# Fitting a nanobody to the strands and helices of a DUF4189 domain

How can a nanobody hold a surface that mixes exposed backbone, oily side chains and negative charge? This site on a DUF4189 domain-containing protein from Pseudomonadota presents all three. Backbone groups need well-aligned hydrogen bonds, nonpolar groups need a close fit, and acids need water or a polar partner.

Target sequence: METRWGAIATDKESGKVGIFGDMTTRRKAETGAIAQCQRKGGADCKLQLTYYNQCGVLAWGSGKMSTASAPTLEEASELALNECERVGKDCEIFFSDCSYAKKVR

Starting nanobody: QVQLQESGGGLVQAGDSLRLSCAASGRTSRIHLMGWFRQAPGKEREFVAGINVKDGSTHYADFVKGRFTISRDNVKNTVYLQMNSLKPEDTAVYYCAASLARFGSFEPRMMEYWGQGTQVTVSS

A model of the two together, with the target as the first chain:
């Protein structure tokens, strides 16, 4: 089994998000997420979450943006929504990804 | 929590039609995307057709070439896949899937809930 990486980057001021998964290295996932956030127009994109062989999500509501990772999307979504709703309102999942290990050839 | 239940699979002959149904139950109000995927023996699960349940937009894989149509009954929280002009290469297990992600895509790794699958077999 070969590890797969994912990452989420955000520009909190503009609300732009990059999510980049299923990468063979941490660096590829992190740089890809930042690059995607920048291509969408983010001026100050920063890493919020890096995960491997798991799922990552971004939740967003009024006044709060949160990320979480977990073995399943359902678990990650629950964690992110709970954190988002501690302070914010009307939280939804905006982005999600699973980057699970893959069988090598 | 969301549960998805597929129905309508079976054995048919080339040229026949089949209609698959996927009923969503549970906390369905957070669902943004629903779609159909398929997996043939020895192949990876692949996207077939999808619908954004908030705006009604539809998306199809290139191999569909107008043979399949996805639709939704908002009252029943049910998505349908009408499959016409079936070919032996359409033989696969067909899965219904749903995503909570508002800006998600129809990638298997981004689908949060999955049904158990329904077998479609198309004989020559």
């Amino acid at each position: 089994m070969e590890t797969r990486w994912g990452a989420i980057a955000t520009d909190k001021e503009s609300g732009k998000v990059g999510i980049f998964g299923d990468m063979t290295t941490r660096r590829k996932a992190e740089t890809g997420a930042i690059a995607q956030c920048q291509r969408k127009g983010g001026a100050d994109c920063k890493l919020q979450l890096t995960y491997y062989n798991q799922c990552g999500v971004l939740a967003w509501g009024s006044g709060k943006m949160s990320t979480a990772s977990a073995p399943t999307l359902e678990e990650a979504s629950e964690l992110a929504l709970n954190e988002c709703e501690r302070v914010g309102k009307d939280c939804e999942i905006f982005f999600s990804d699973c980057s699970y290990a893959k069988k090598v050839r | 929590q969301v549960q998805l239940q597929e129905s309508g699979g079976g054995l048919v002959q080339a040229g026949d039609s089949l209609r698959l149904s996927c009923a969503a139950s549970g906390r369905t109000s957070r669902i943004h995307l629903m779609g159909w995927f398929r997996q043939a023996p020895g192949k990876e699960r692949e996207f077939v057709a999808g619908i954004n349940v908030k705006d009604g937009s539809t998306h199809y894989a290139d191999f569909v070439k107008g043979r399949f149509t996805i639709s939704r009954d908002n009252v029943k929280n049910t998505v349908y896949l009408q499959m016409n002009s079936l070919k032996p290469e359409d033989t696969a297990v067909y899965y219904c899937a749903a995503s909570l992600a508002r800006f998600g895509s129809f990638e298997p790794r981004m689908m949060e809930y999955w049904g158990q699958g329904t077998q479609v077999t198309v004989s020559s």

Numbering runs sequentially along each chain and follows no antibody scheme. Every structure and outcome here is a computed prediction, with no binding measurements behind it.

In the starting design, binder CDR3 residues 100 to 103 lie along target strand residues I93 to F95, while binder R109 and M110 meet S96 to C98. On the target's helical surface, binder E112 touches L73 and S77, Y113 touches E74, and R30 of CDR1 reaches L81 and E85. Each trial changes the current lead, initially this design, and is compared with it.

## Trial 1

E112->H, in CDR3, is predicted to be strongly advantageous and gives a new lead. Histidine, like glutamate, rests against target L73 and hydrogen-bonds to S77, so the contacts alone do not explain the gain. Removing a negative charge near target E74 may help, as may placing a ring against the leucine.

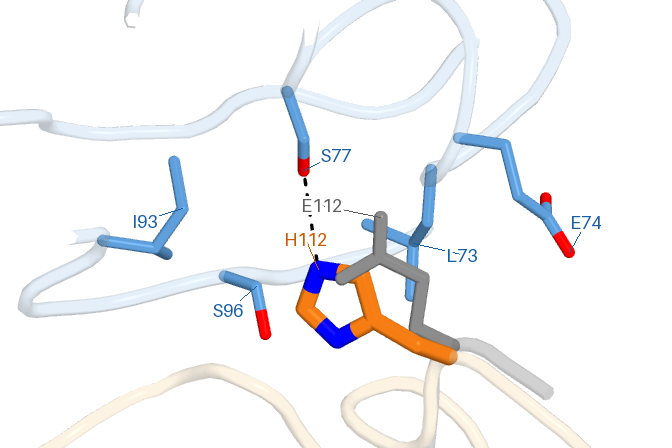
E112->H near target L73, E74 and S77, with the old side chain gray, the new one orange and target residues blue. The close-ups each come from a single predicted structure, whose polar contacts are dashed; the text follows the consensus of the predictions, so the two can differ.

## Trial 2

R102->I makes a poorer predicted binder and is dropped. Isoleucine preserves the backbone hydrogen bonds to target I93 and F94 and the contact with the F94 ring, but only leans against E92, where arginine forms a salt bridge. Binder R30 picks up a bridge to E92, apparently without making up the loss in this setting.

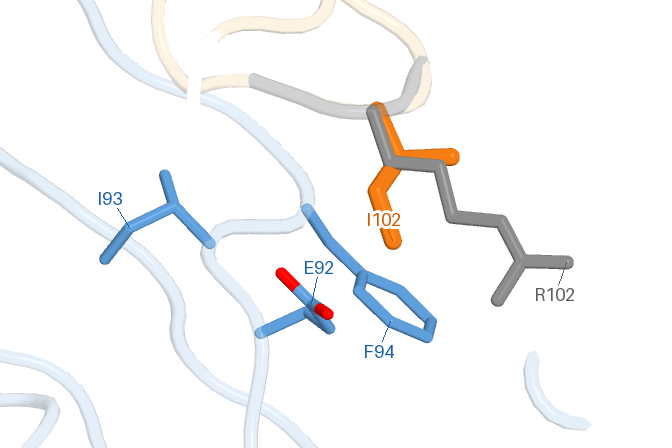
R102->I beside target E92, I93 and F94.

## Trial 3

Together, H32->Y, R102->I, F103->N and H112->Y are predicted to be highly damaging. Binder position 32 loses its faint touch on target E92, and 102 loses its salt bridge and its backbone bond to F94. N103 no longer packs against F94, while Y112 hydrogen-bonds to target S96 instead of S77. Binder R109 and M110 also lose backbone bonds, suggesting a widely disturbed loop, though no single change can be blamed.

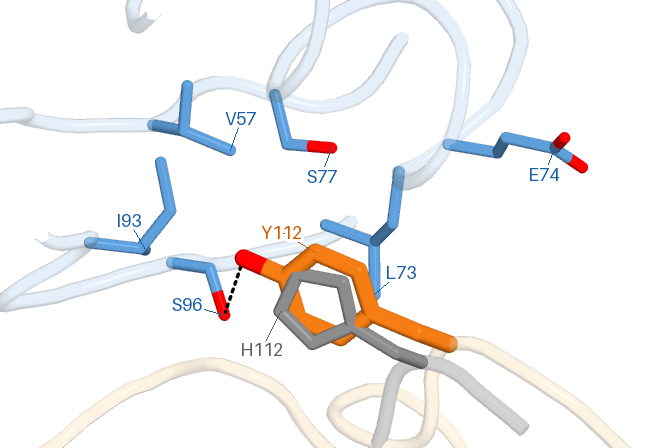
H112->Y among target L73, S77 and S96.

## Trial 4

The combination R30->H, L100->I, F103->S and R109->L gives a much poorer predicted binder. The model cannot place it reliably, so its contacts are unknown. The replaced arginines pair with target E85 and D97, and the leucine and phenylalanine cover I93 to F95. Disturbing all these together plausibly leaves too little to hold the nanobody.

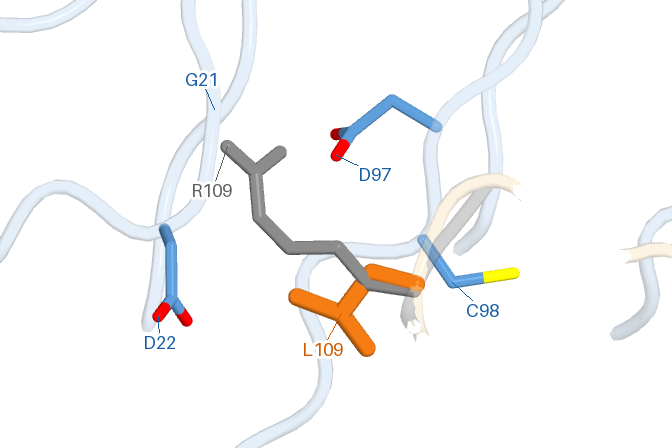
R109->L near target D22, D97 and C98, with the variant laid onto the lead's pose.

## Trial 5

F103->V alone is predicted to be severely damaging. Valine retains both the backbone bond and the packing with target F94, but falls short of F95. A broad ring that touches both phenylalanines appears to suit this spot better than a small branched group.

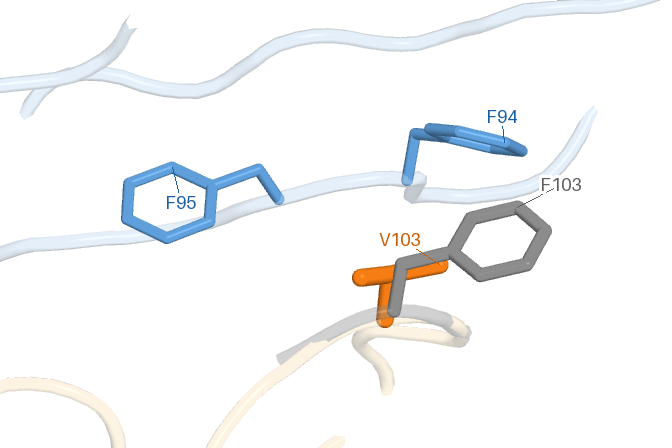
F103->V against target F94 and F95.

## Trial 6

R102->K is predicted to be tolerated, with no clear gain, so the lead keeps arginine. Lysine reproduces the salt bridge to target E92, the backbone bonds and the contact with F94. Either long, positive side chain seems able to fill this role.

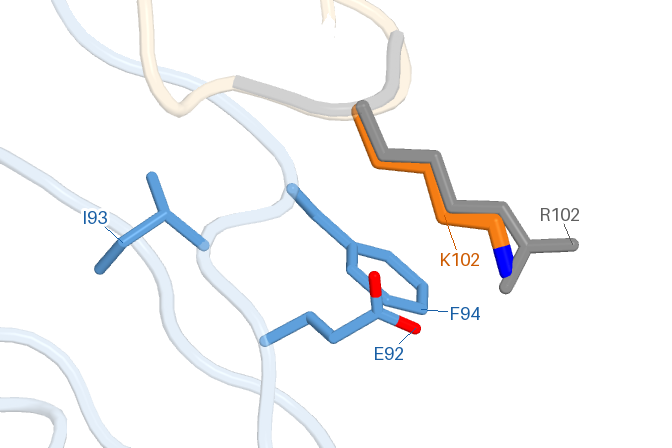
R102->K beside target E92, I93 and F94.

## Trial 7

With R109->H, the nanobody is a poorer predicted binder. Arginine lies against target D22 and C98, forms a salt bridge with D97 and pairs its backbone with C98. The shorter, mostly neutral histidine only grazes L73, D97 and C98. Binder M110 also loses its backbone bond to target S96, suggesting that the arginine steadies its neighbour.

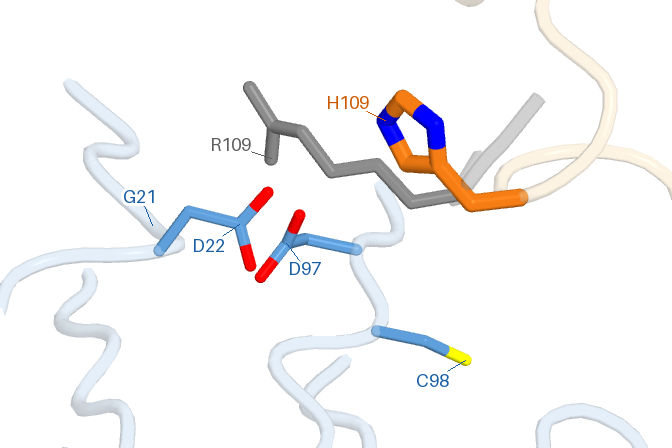
R109->H near target D22, D97 and C98.

## Trial 8

R109->Q is predicted to be very damaging. Glutamine retains only packing against target C98, and the bond from binder M110 to S96 disappears again. Polarity alone seems insufficient at this acidic patch, which probably calls for arginine's reach and charge.

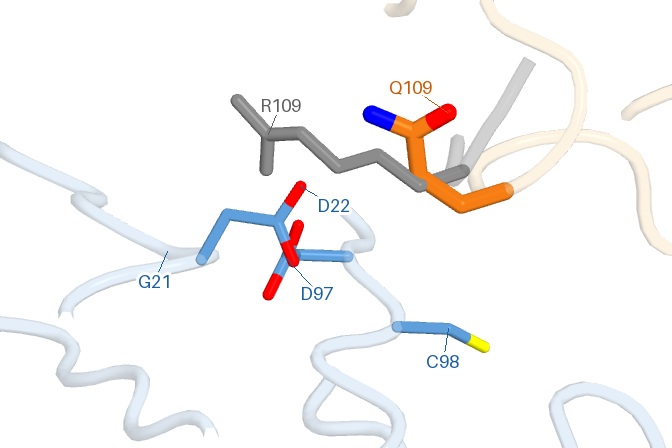
R109->Q near target D22, D97 and C98.

## Trial 9

Combining H32->G, L100->I, M111->I and H112->W yields a far poorer predicted binder. G32 loses a slight contact with target E92, while I100 still meets I93 and I111 still brushes L73. W112 spreads over target L73, S77 and S96, moving its hydrogen bond to S96. Binder R109 shifts its packing from C98 to G21, and R30 loses its bonds to E85 and C91. The interface seems to shift, but the cause is not isolated.

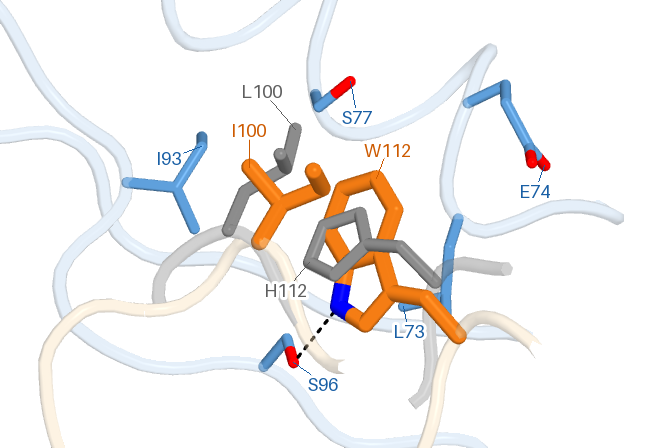
H112->W and L100->I with target L73, S77, I93 and S96.

## Trial 10

L100->V is predicted to be markedly damaging. Both side chains touch target I93, so the contacts offer no clear explanation. Valine is shorter and branches closer to the backbone, which might loosen the fit or alter the shape of CDR3.

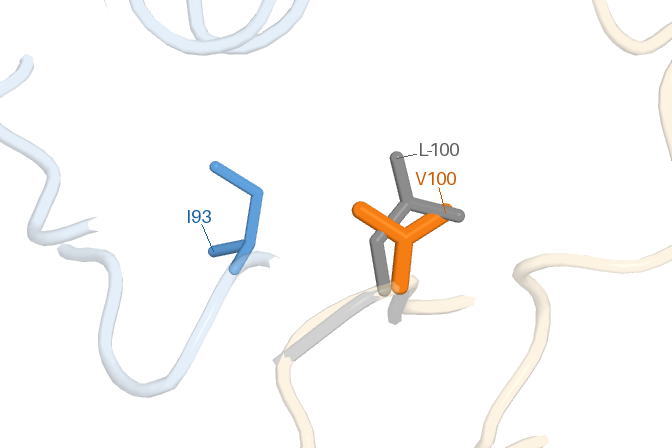
L100->V against target I93.

## Trial 11

M110->S produces a better predicted binder, which becomes the current lead. Methionine holds target S96 through a backbone hydrogen bond. Serine keeps that bond and adds one from its hydroxyl to the S96 backbone. A small polar side chain probably makes better use of this exposed stretch of strand.

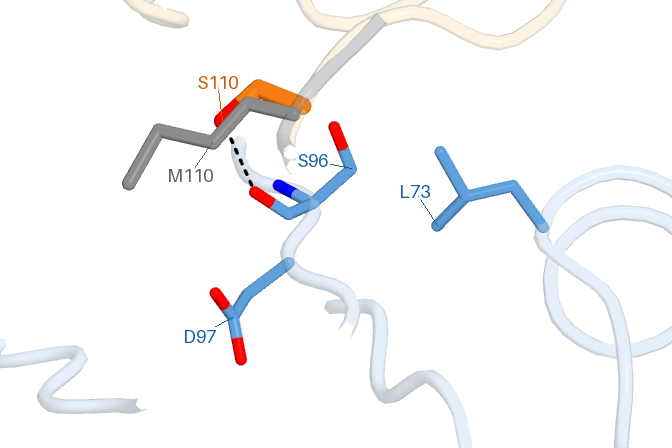
M110->S beside target S96 and D97.

## Trial 12

As a group, R102->I, F103->W, R109->L and S110->I are predicted to be heavily damaging. No dependable binding arrangement emerges. The changes remove the charges facing target E92 and D97 and the hydroxyl facing S96, and enlarge the ring beside F94 and F95. Given trials 7 and 8, losing binder R109 is a likely contributor.

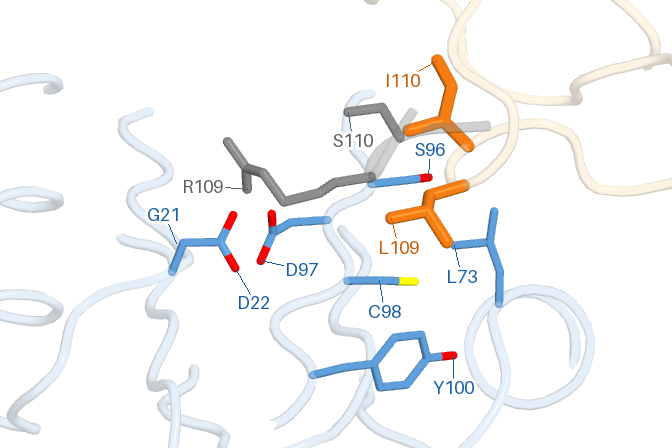
R109->L and S110->I with target D22, S96, D97 and C98.

## Trial 13

F103->V, now tried with S110 present, again makes a much poorer predicted binder. Valine stays with target F94 and loses F95, as in trial 5. The added hydrogen bond farther along the strand does not appear to relieve the need for a larger side chain here.

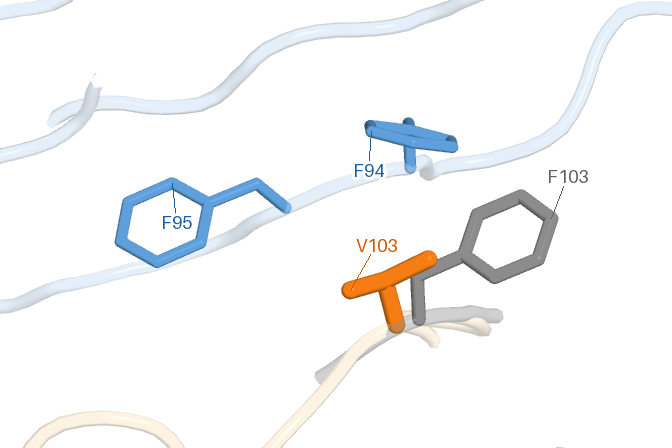
F103->V next to target F94 and F95.

## Trial 14

R102->Y, F103->Y, G104->A and S110->G are jointly predicted to be tolerated, and the lead stays unchanged. Y102 replaces the salt bridge with packing across target E92, I93 and F94. Y103 holds F94 but misses F95, A104 loses a glancing contact with F94, and G110 keeps only the backbone bond to S96. Binder Y113 gains a hydrogen bond to target E74, while R109 loses packing with C98. Gains and losses may cancel.

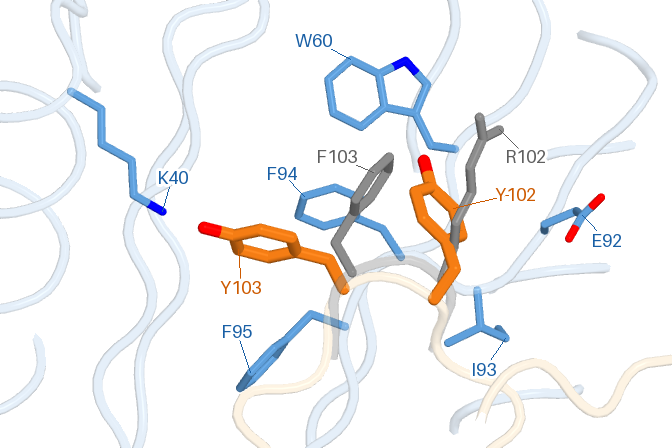
R102->Y and F103->Y along target E92, I93, F94 and F95.

## Trial 15

R30->V, in CDR1, is predicted to be sharply damaging. Arginine lies against target L81, pairs with E85 and hydrogen-bonds to the C91 backbone, whereas valine just skims C91. Binder R27 takes over L81 and E85, and R109 forms a salt bridge with D22. However, binder A101 leaves target F95 and R109 loses its backbone bond to C98. R30 may therefore help position the whole nanobody.

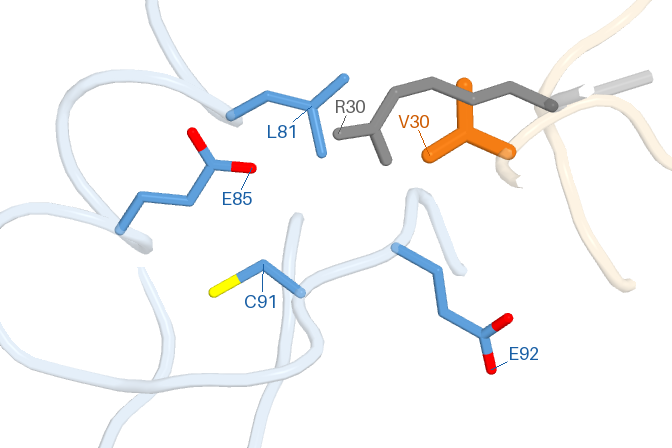
R30->V near target L81, E85 and C91.

## Trial 16

The set D55->T, R102->I, F103->Y and S105->G is predicted to be advantageous and is carried forward. Binder positions 55, in CDR2, and 105 make no lasting target contact before or after. I102 trades the E92 salt bridge for packing and adds a backbone bond to target F94 alongside that to I93. Y103 retains F94 and F95. Binder R30 gains a bridge to E92, and Y113 a hydrogen bond to E74.

Since R102->I alone is predicted to be damaging in trial 2, its effect may depend on its neighbours. No one change can take the credit.

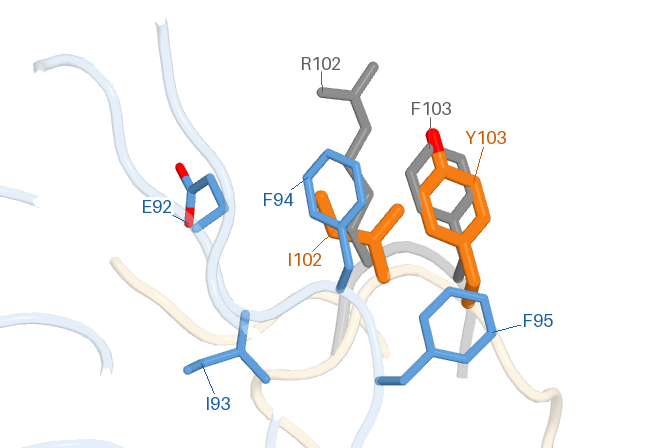
R102->I and F103->Y along target E92, I93, F94 and F95.

## Trial 17

H32->F, Y103->L, G104->L and Y113->K result in a far poorer predicted binder, whose position on the target is uncertain. In the lead, H32 touches target E92, Y103 covers F94 and F95, G104 brushes F95, and Y113 packs and hydrogen-bonds with E74. Losing the ring at 103 or crowding the glycine's place could contribute, but these effects cannot be separated.

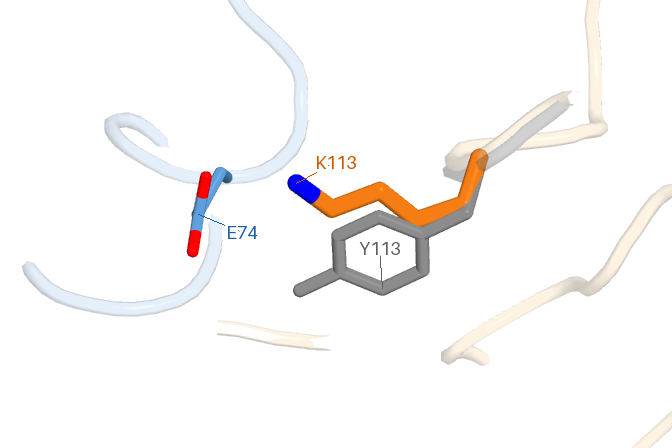
Y113->K near target E74, with the variant laid onto the lead's pose.

## Trial 18

Restoring starting residues through I102->R, Y103->F, S110->M and H112->E is predicted to be strongly damaging. R102 regains its bridge to target E92 but loses the F94 backbone bond, F103 keeps the same partners, and M110 lacks the hydroxyl bond to S96. E112 retains L73 and S77 and also contacts the acidic E74. The bonds from binder R30 to E92 and Y113 to E74 vanish. The result agrees with trials 1 and 11, and suggests that T55 and G105 cannot sustain the gains by themselves.

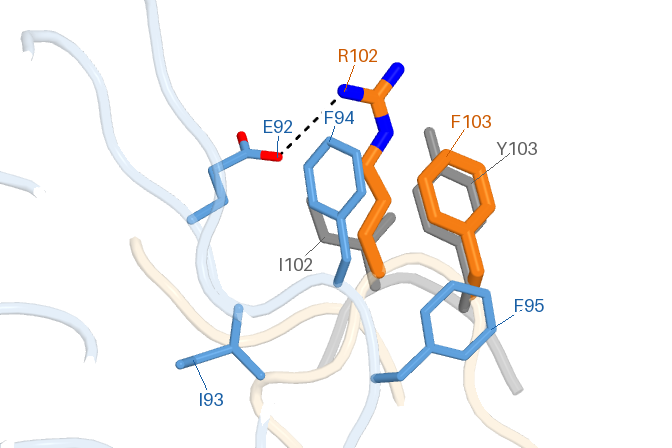
I102->R and Y103->F along target E92, I93, F94 and F95.

## Trial 19

H112->F is predicted to be tolerated but brings no clear benefit, so histidine stays. Phenylalanine lies against target L73, S77 and S96 without the hydrogen bond to S77, and binder framework residue Q1 loses its backbone bond to E74. The S77 bond thus seems dispensable when a neutral ring fills the space.

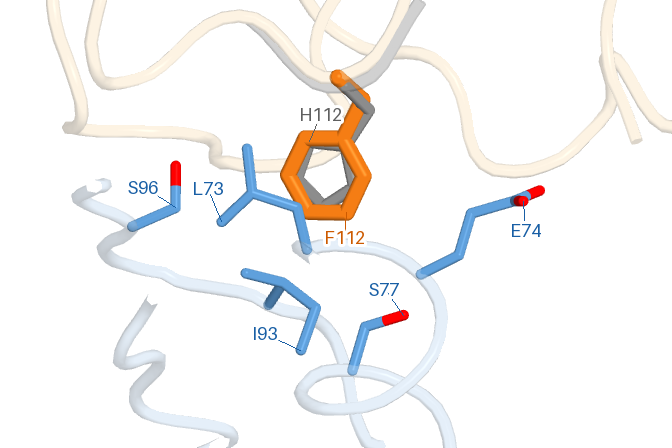
H112->F among target L73, S77 and S96.

## The resulting design

The best design overall comes from trial 16 and carries D55->T, R102->I, F103->Y, S105->G, M110->S and E112->H. It is a much better predicted binder than the start, and its interface is modelled with confidence.

Final nanobody: QVQLQESGGGLVQAGDSLRLSCAASGRTSRIHLMGWFRQAPGKEREFVAGINVKTGSTHYADFVKGRFTISRDNVKNTVYLQMNSLKPEDTAVYYCAASLAIYGGFEPRSMHYWGQGTQVTVSS

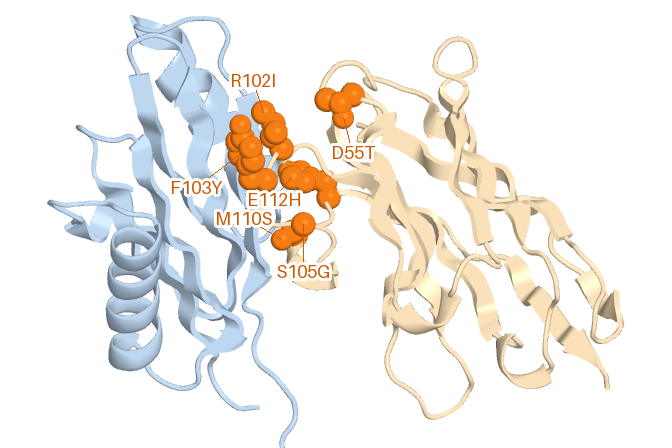
The whole final complex, with the target pale blue, the binder pale orange and side chains that differ from the start as orange spheres.

## What the target wants

The predictions favor a CDR3 that hydrogen-bonds along the target backbone from I93 to C98, supported by two binder arginines: R30 at target L81, E85 and C91, and R109 at D22, D97 and C98. Between them, they favor leucine at binder position 100 against target I93, and phenylalanine or tyrosine at 103 beside F94 and F95.

Binder position 110 does better with serine, which bonds to the target S96 backbone, than with methionine. Position 112 suits histidine or phenylalanine against target L73, while Y113 contacts E74, although its contribution is never isolated. Position 102 is more adaptable: arginine or lysine can pair with target E92, and isoleucine or tyrosine can serve alongside certain other changes.

The predictions argue against glutamate at binder position 112, valine at 30, 100 or 103, and histidine or glutamine at 109. They also caution that keeping the same contact partners does not guarantee the same predicted binding, since side-chain shape and charge still appear to matter.